User: The target is the Clostridium transposase InsH N-terminal domain-containing protein.

Target sequence: MNYICGDDREQIRVESIEDYVEKDNEIRVIDKIVDYMNLKSMGFITGNNEAVGRPKFDPKDLLKLYIYGYFNGIRSSRKLSKQCVINKEVIWLTKGLQPKYRVIADFRKNHVEYLEKVFKCFVSYCIELGLYGKELIVVDGTKLEASASKRKHYSRNKL

Starting nanobody, numbered sequentially: QVQLQESGGGLVQAGGSLRLSCAASGTNLRLYIMGWYRQAPGKEREFVATILGEIMPKYADSVKGRFTISRDNAKNTVYLQMNSLKPEDTAVYYCAVEHFLNDDDTYWGQGTQVTVSS

Structure prediction before any mutation:
Amino acid sequence: MNYICGDDREQIRVESIEDYVEKDNEIRVIDKIVDYMNLKSMGFITGNNEAVGRPKFDPKDLLKLYIYGYFNGIRSSRKLSKQCVINKEVIWLTKGLQPKYRVIADFRKNHVEYLEKVFKCFVSYCIELGLYGKELIVVDGTKLEASASKRKHYSRNKL
Amino acid sequence: QVQLQESGGGLVQAGGSLRLSCAASGTNLRLYIMGWYRQAPGKEREFVATILGEIMPKYADSVKGRFTISRDNAKNTVYLQMNSLKPEDTAVYYCAVEHFLNDDDTYWGQGTQVTVSS
């Protein structure tokens, strides 16, 4: 009787973080849209904090993590911190950063109004791109709801 | 297949203005970043401005405050309003469209010459 065998757990493998997600993975939408956001114009006050001391984590990276958690129903800072360790999509999104739960909780607490503005802008950008109503490439848009295209996602991993 | 038609280039005196247009023929370019790059003689092509959707622009530092990118999705057209032009803005300006999730899916225009005389 022949079984499909896994690899030896001690086998060394070489991977890049880019390999963790396929080109059509919806997490790439979060990454790209946040990179196009102008955080200063949305009222995020970065200059004073950056002038006094360097932030430990880039606010953009923590913002990406916050948005991921929101769309995936992961609201606990402890659970979200764990995702940075165990979830390949989140590892890709944060470029391997592993903020502790306190860092995530403090970011959320200290930026309540800013995060609400950013989330509304993120949703608006998804709607502008038509990701809400006609062609689905985003994370599950149940909050946007009318976005759910019944069509299958286009995959770039073609031959 | 995406085809790009650029227009609006020409000769202008320093301090003047030009408006570049690039009409894209093709079906749905909503998920494409549209933008402008430029290449001066003897230099590498450089980023000028891009826009995702109609409301998410990005600019090179050298043009911030002087250039404005905009986009009309109904016409599949991107515009570059160039104000306060300087001789160092002289270059061939290229229109480009790039799928925002797949940068291998990129199309370039033929370019339009912009010359700024002092």

Model: Every structure and binding outcome here is a computer prediction, not a measurement.

User: The first trial is L52Y/E54D/L101Q/D104E. Binder L52 rests on target Y36 and L129, E54's backbone hydrogen-bonds to target E128, L101 meets target R28 and V29, and D104 has no steady partner. How does the variant bind compared with the starting design?

Model: It is predicted to bind more weakly, with no reliable placement on the target. Making both leucines more polar may cost hydrophobic contact, but no single change can be blamed.

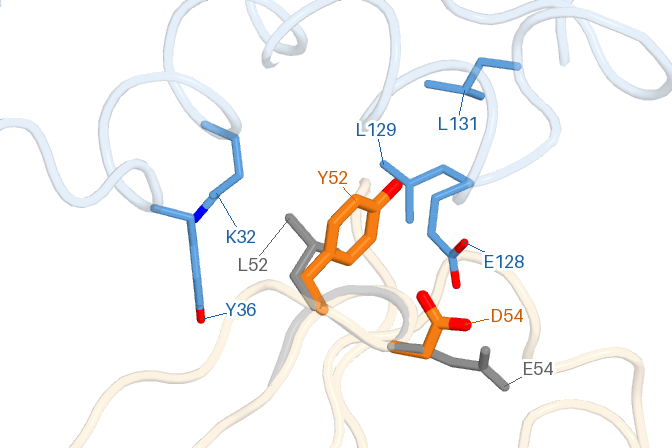
L52Y/E54D laid onto the earlier pose near target Y36, E128 and L129, with old side chains gray, new ones orange and target residues blue. In every panel, a dashed line is a polar contact in that particular model; some don't hold up in repeat predictions, and the text doesn't count them.

User: Next is L31V/G53N/L101Y/D104Y. In CDR1, L31 touches target L129 and L131, while CDR2's G53 grazes target E128 and L129. With only these differences from the running best, would binding stay the same?

Model: No, it is predicted to decrease, and the pose is uncertain. Valine may fall short of the target's leucines, or the larger residues may crowd the interface.

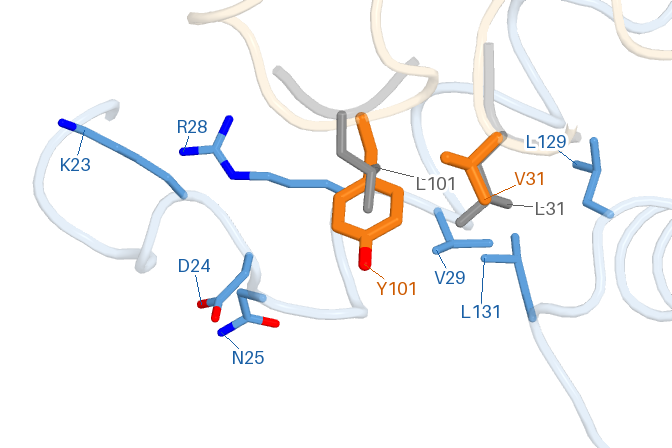
L101Y and L31V with target R28, V29, L129 and L131.

User: Is L52I/G53I/L101K/D104E, at positions already described, likely to hurt the interaction?

Model: Yes, it likely does, and no dependable pose emerges. Lysine might be repelled by target R28, and isoleucine may not fit where glycine sits, though neither is tested alone.

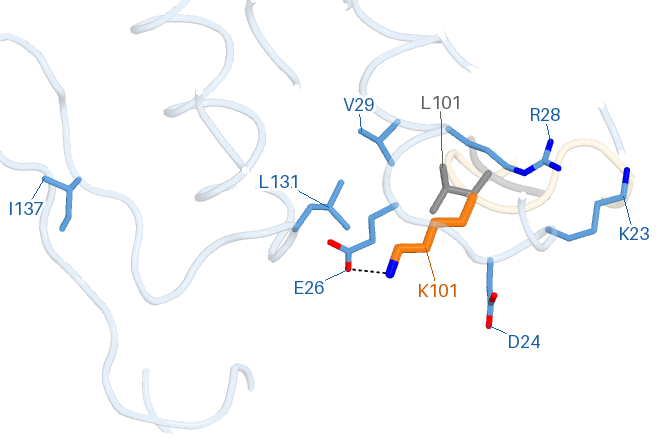
L101K near target K23, D24, R28 and V29.

User: CDR2's M56 lies against target Y36 and Y125. Is M56L expected to keep, gain or lose binding?

Model: It is likely to lose binding, with no settled pose. Both side chains are hydrophobic, so methionine's longer, unbranched shape probably suits these tyrosines better.

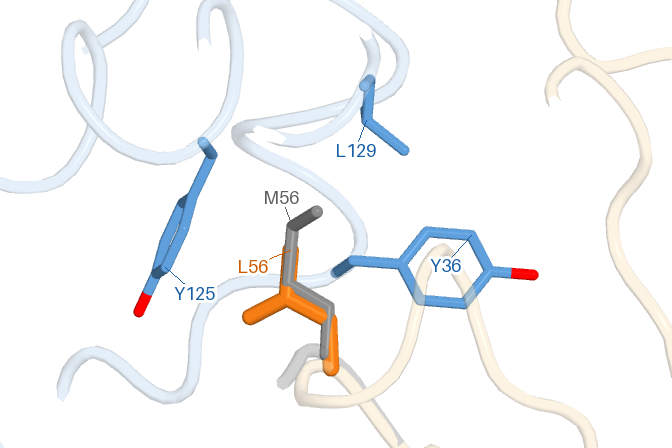
M56L with target Y36, Y125 and L129.

User: Its neighbor I55 rests on target Y125. Would I55F be worth keeping?

Model: Yes, predicted binding improves, and this becomes the running best. F55 lies against target E128 instead, perhaps because the longer side chain covers the glutamate's nonpolar stem.

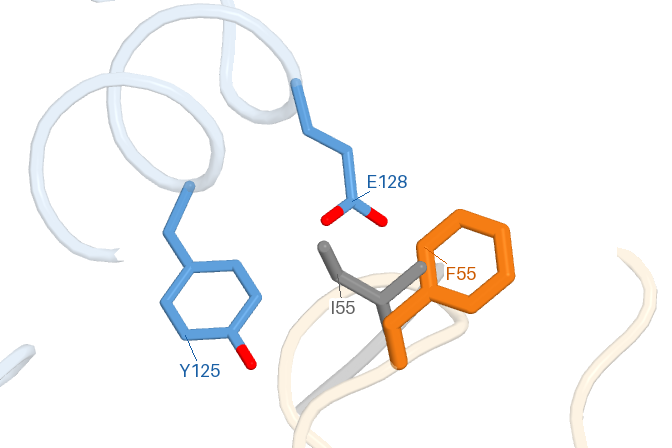
I55F with target Y125 and E128.

User: N28, in the binder's CDR1, has no steady target contact. How does N28I compare with the running best?

Model: It binds more weakly in the prediction and lacks a trustworthy pose. The contacts don't explain this; asparagine might help shape the loop.

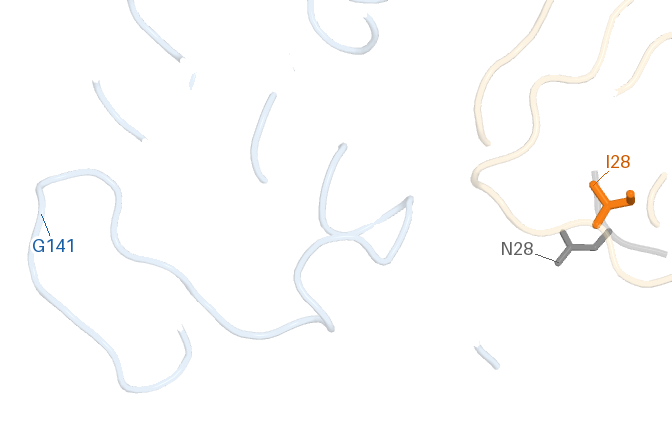
N28I with target G141.

User: Now I33T/P57T/F100I/D103P. Binder I33 touches target Y36 and P57 grazes it. In CDR3, F100 currently meets target K32 and L131, while D103 has no steady partner. Would binding remain the same?

Model: No, it is predicted to increase, making this the running best. T33 and T57 keep the old contacts, I100 retains target K32, and P103 brushes target R28. Binder L31 gains contact with target L131 and N102 with target K23, while F55 eases off target E128. A smaller residue at 100 and a stiffening proline may reseat CDR3, but the credit belongs to the group.

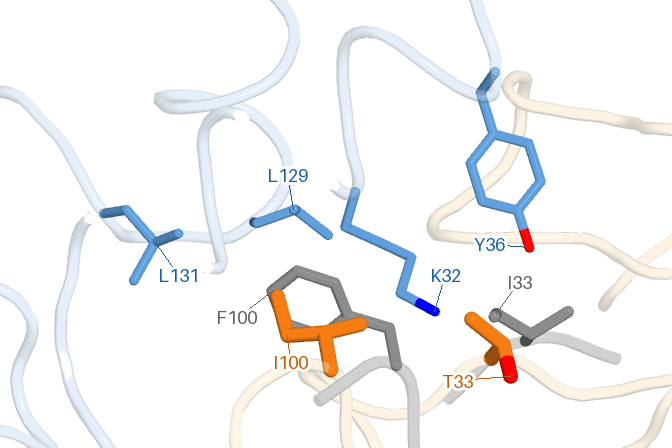
F100I and I33T with target K32, Y36, L129 and L131.

User: L31 sits against target L129 and L131, and L52 against target Y36 and L129. Is L31S/L52F likely to hurt?

Model: Yes, it likely hurts a great deal, leaving no credible pose. Serine offers little hydrophobic surface, and phenylalanine may be too bulky for leucine's place.

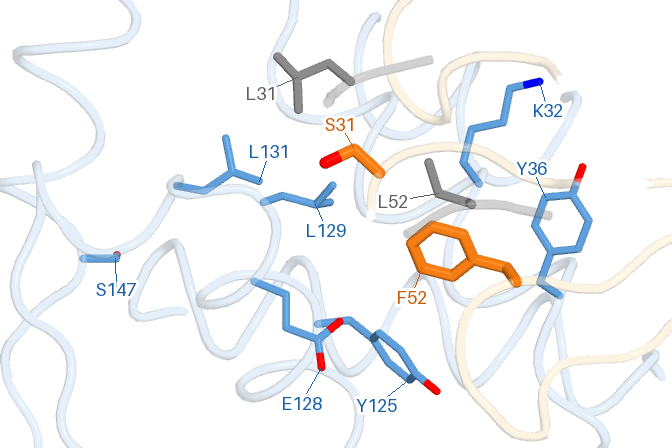
L52F and L31S with target Y36, L129 and L131.

User: Binder T33 and L52 both touch target Y36. Should T33D/L52W keep, gain or lose binding?

Model: It is likely to lose a lot, and its placement is unresolved. A partly buried charge and a large ring could each disturb the fit around that tyrosine.

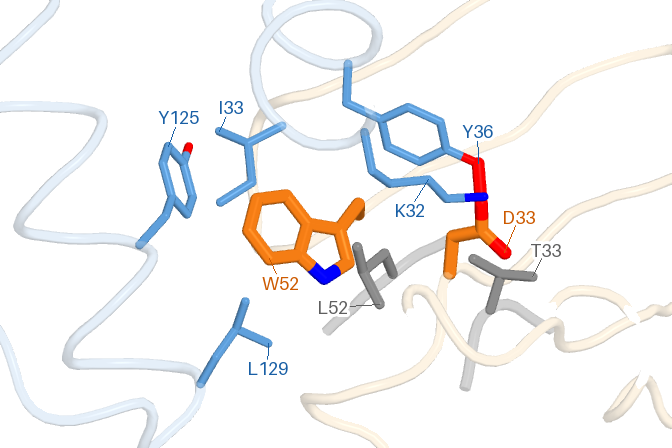
L52W and T33D with target K32, Y36 and L129.

User: Binder L29 has no steady contact, and F55 now only skims target E128. Would L29F/F55R be worth adopting?

Model: Yes, modelled binding improves, and both changes enter the running best. R55 forms a salt bridge with target E128, hydrogen-bonds to target S124 and lies along target Y125. F29 has no steady contact either, so arginine's reach and positive charge are the likelier cause, though the two are not separated.

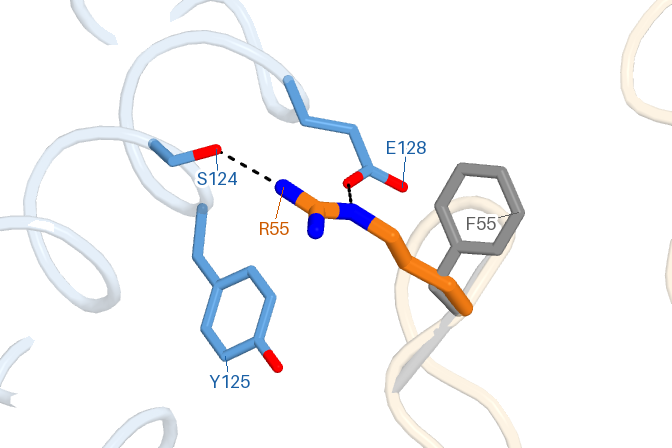
F55R with target S124, Y125 and E128.

User: L52 still rests on target Y36 and L129. How does L52F alone compare with the running best?

Model: It is predicted to bind far more weakly, with no convincing pose. This change suffices for a large loss, suggesting a snug site shaped for leucine, consistent with the earlier tyrosine, tryptophan and isoleucine variants.

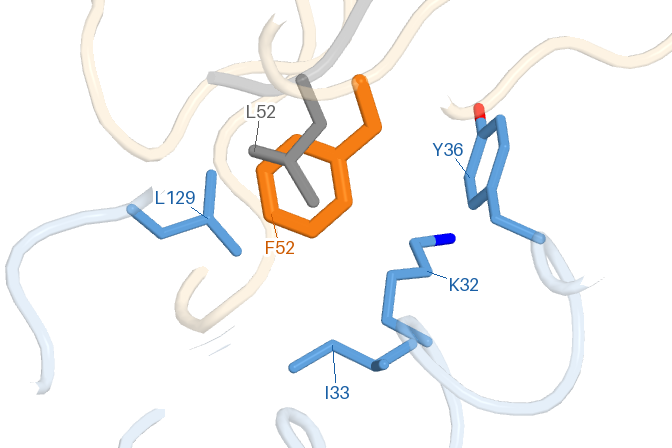
L52F with target K32, I33, Y36 and L129.

User: Next is T50E/I51V/L52I/T57F, all in CDR2. T50 hydrogen-bonds to target Y36, I51 and T57 graze it, and L52 is as before. Would binding hold steady?

Model: No, it is predicted to fall sharply. E50 keeps the hydrogen bond, I52 adds target K32 to leucine's partners, F57 still grazes target Y36 and V51 drifts off. Binder T33 loses target Y36, and L101 trades its current backbone hydrogen bond to target D24 for contact with target V29. The changes may shift the whole nanobody, weakening CDR3's hold.

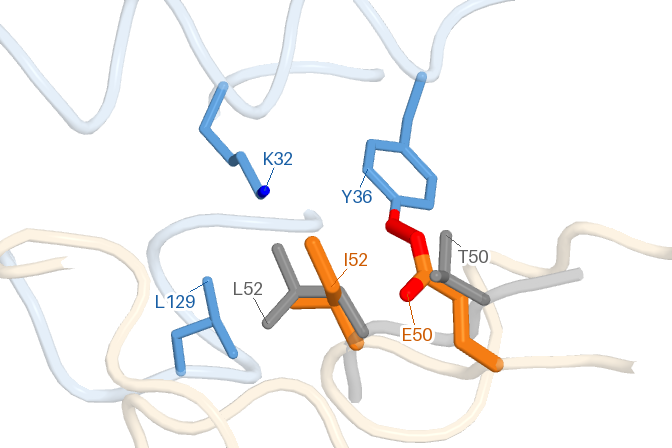
L52I and T50E with target K32, Y36 and L129.

User: Consider T33N/E54S/E98R/H99Y. T33 touches target Y36, and E54 bonds through its backbone to target E128 despite their like charges. In CDR3, E98 forms a salt bridge with target K32, and H99 has no steady partner. Is this likely to hurt?

Model: Yes, a large loss is expected. S54 adds a hydrogen bond to target E128, Y99 brushes target D24 and L31 gains target L129, but N33 loosens from target Y36 and R98 has no steady contact. Reversing the charge opposite target K32 plausibly outweighs the gains, though it isn't isolated.

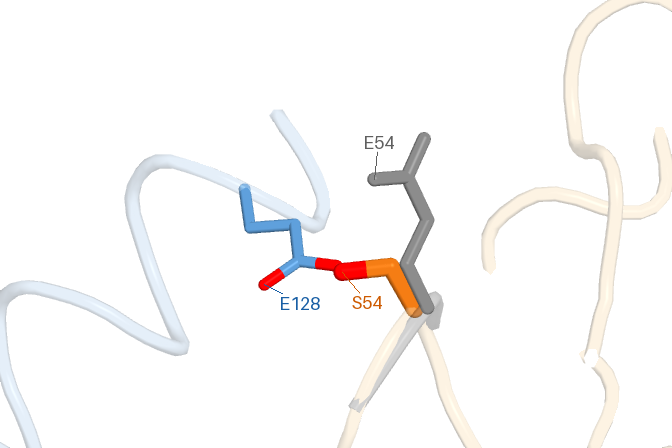
E54S with target E128.

User: Binder K58 lies on target Y36, and I100 on target K32. Is K58Y/I100G expected to keep, gain or lose binding?

Model: It is likely to lose heavily, without a reliable pose. Glycine removes a contacting side chain and may loosen CDR3, while tyrosine may fit less well than flexible lysine.

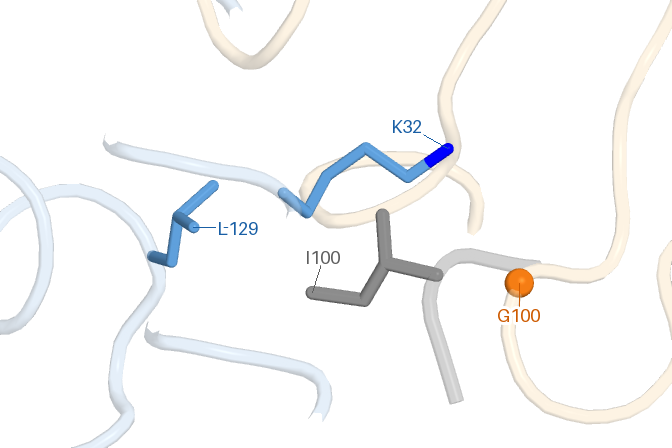
I100G laid onto the earlier pose with target K32 and L129.

User: Now R30S/L31F/L52Y/R55L. R30 touches target L129 and hydrogen-bonds to its backbone, L31 meets target L131, L52 target Y36 and L129, and R55 target S124, Y125 and E128. Is it worth keeping?

Model: No, predicted binding declines steeply and the pose is undetermined. The replacements cannot supply the arginines' long polar reach, and another ring at 52 probably adds crowding.

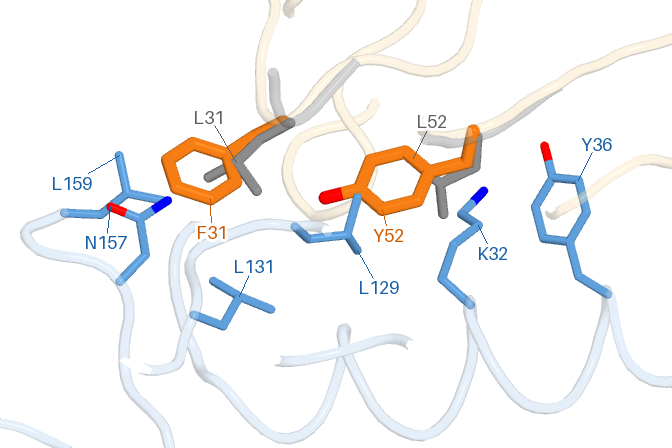
L52Y and L31F laid onto the earlier pose with target Y36, L129 and L131.

User: T50 hydrogen-bonds to target Y36. How does T50F compare with the running best?

Model: It is predicted to bind more weakly. F50 touches the tyrosine without hydrogen-bonding, and binder L101 picks up target V29. A small polar residue seems best here, since the longer E50 keeps the bond yet its variant also loses.

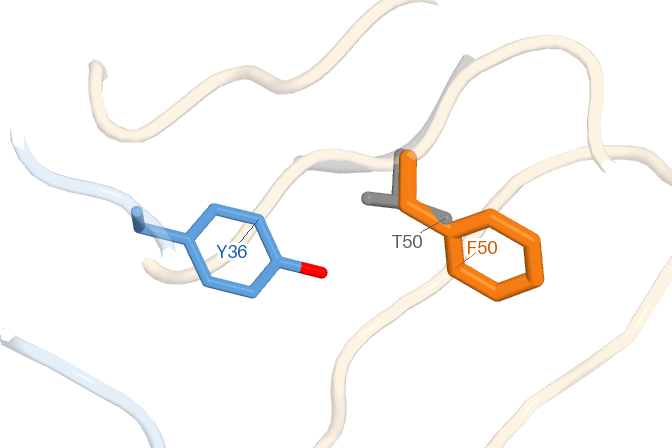
T50F with target Y36.

User: CDR3's N102 rests against target K23. If N102I were the only difference, would binding remain the same?

Model: No, it is predicted to drop substantially. I102 only skims target K23, and L101 loses its contact and backbone bond with target D24. Binder P103 settles on target R28 and E54 moves from the charge of target E128, without making up the loss. Asparagine may support a loop shape that branched isoleucine cannot.

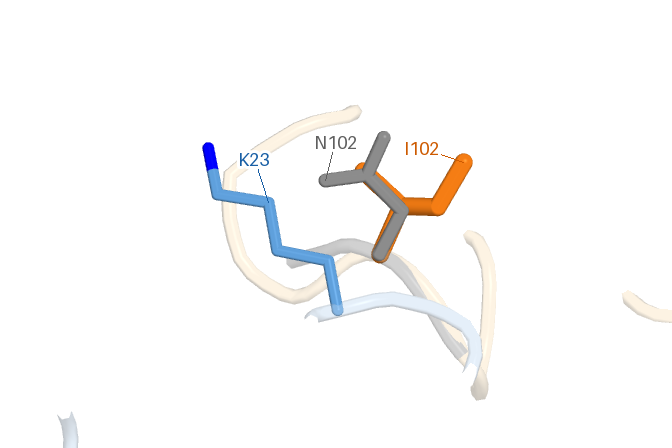
N102I with target K23.

User: Which design is best overall, and what does this target want?

Model: The best carries L29F/I33T/I55R/P57T/F100I/D103P. It is predicted to bind far better than the start, with moderate confidence in its interface.

Its sequence: QVQLQESGGGLVQAGGSLRLSCAASGTNFRLYTMGWYRQAPGKEREFVATILGERMTKYADSVKGRFTISRDNAKNTVYLQMNSLKPEDTAVYYCAVEHILNPDDTYWGQGTQVTVSS

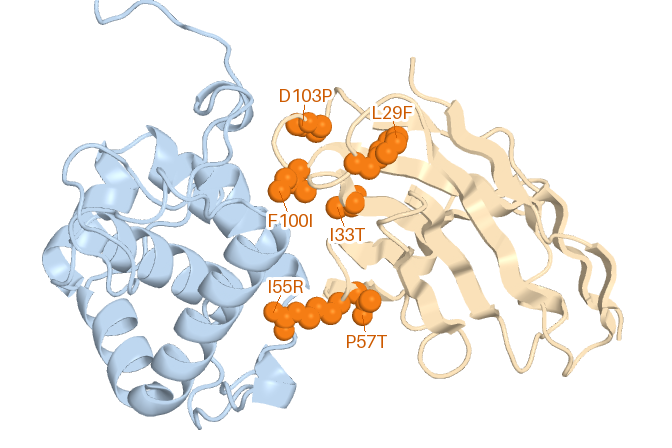
The final complex, with the target pale blue, the binder pale orange and side chains that differ from the start as orange spheres.

The predictions favor a close fit around the target's helical Y36, Y125 and L129. The binder supplies leucine at 52, flexible methionine at 56 and a small hydrogen-bonding threonine at 50, with T33 and K58 also against target Y36. Nearby, binder R30 bonds to the backbone of target L129, and L31 covers target L131.

Around this patch, they favor complementary charges: binder R55 toward target E128, E98 toward target K32 and D104 toward target K23, although none is tested alone. In CDR3, I100 lies on target K32, and N102 appears to keep L101's backbone paired with target D24.

They disfavor aromatic rings at binder positions 50 and 52, leucine at 56, and isoleucine at 28 or 102. On weaker evidence from combined changes, they also argue against reversing the charge at 98 or shrinking 31 or 100 to a very small residue.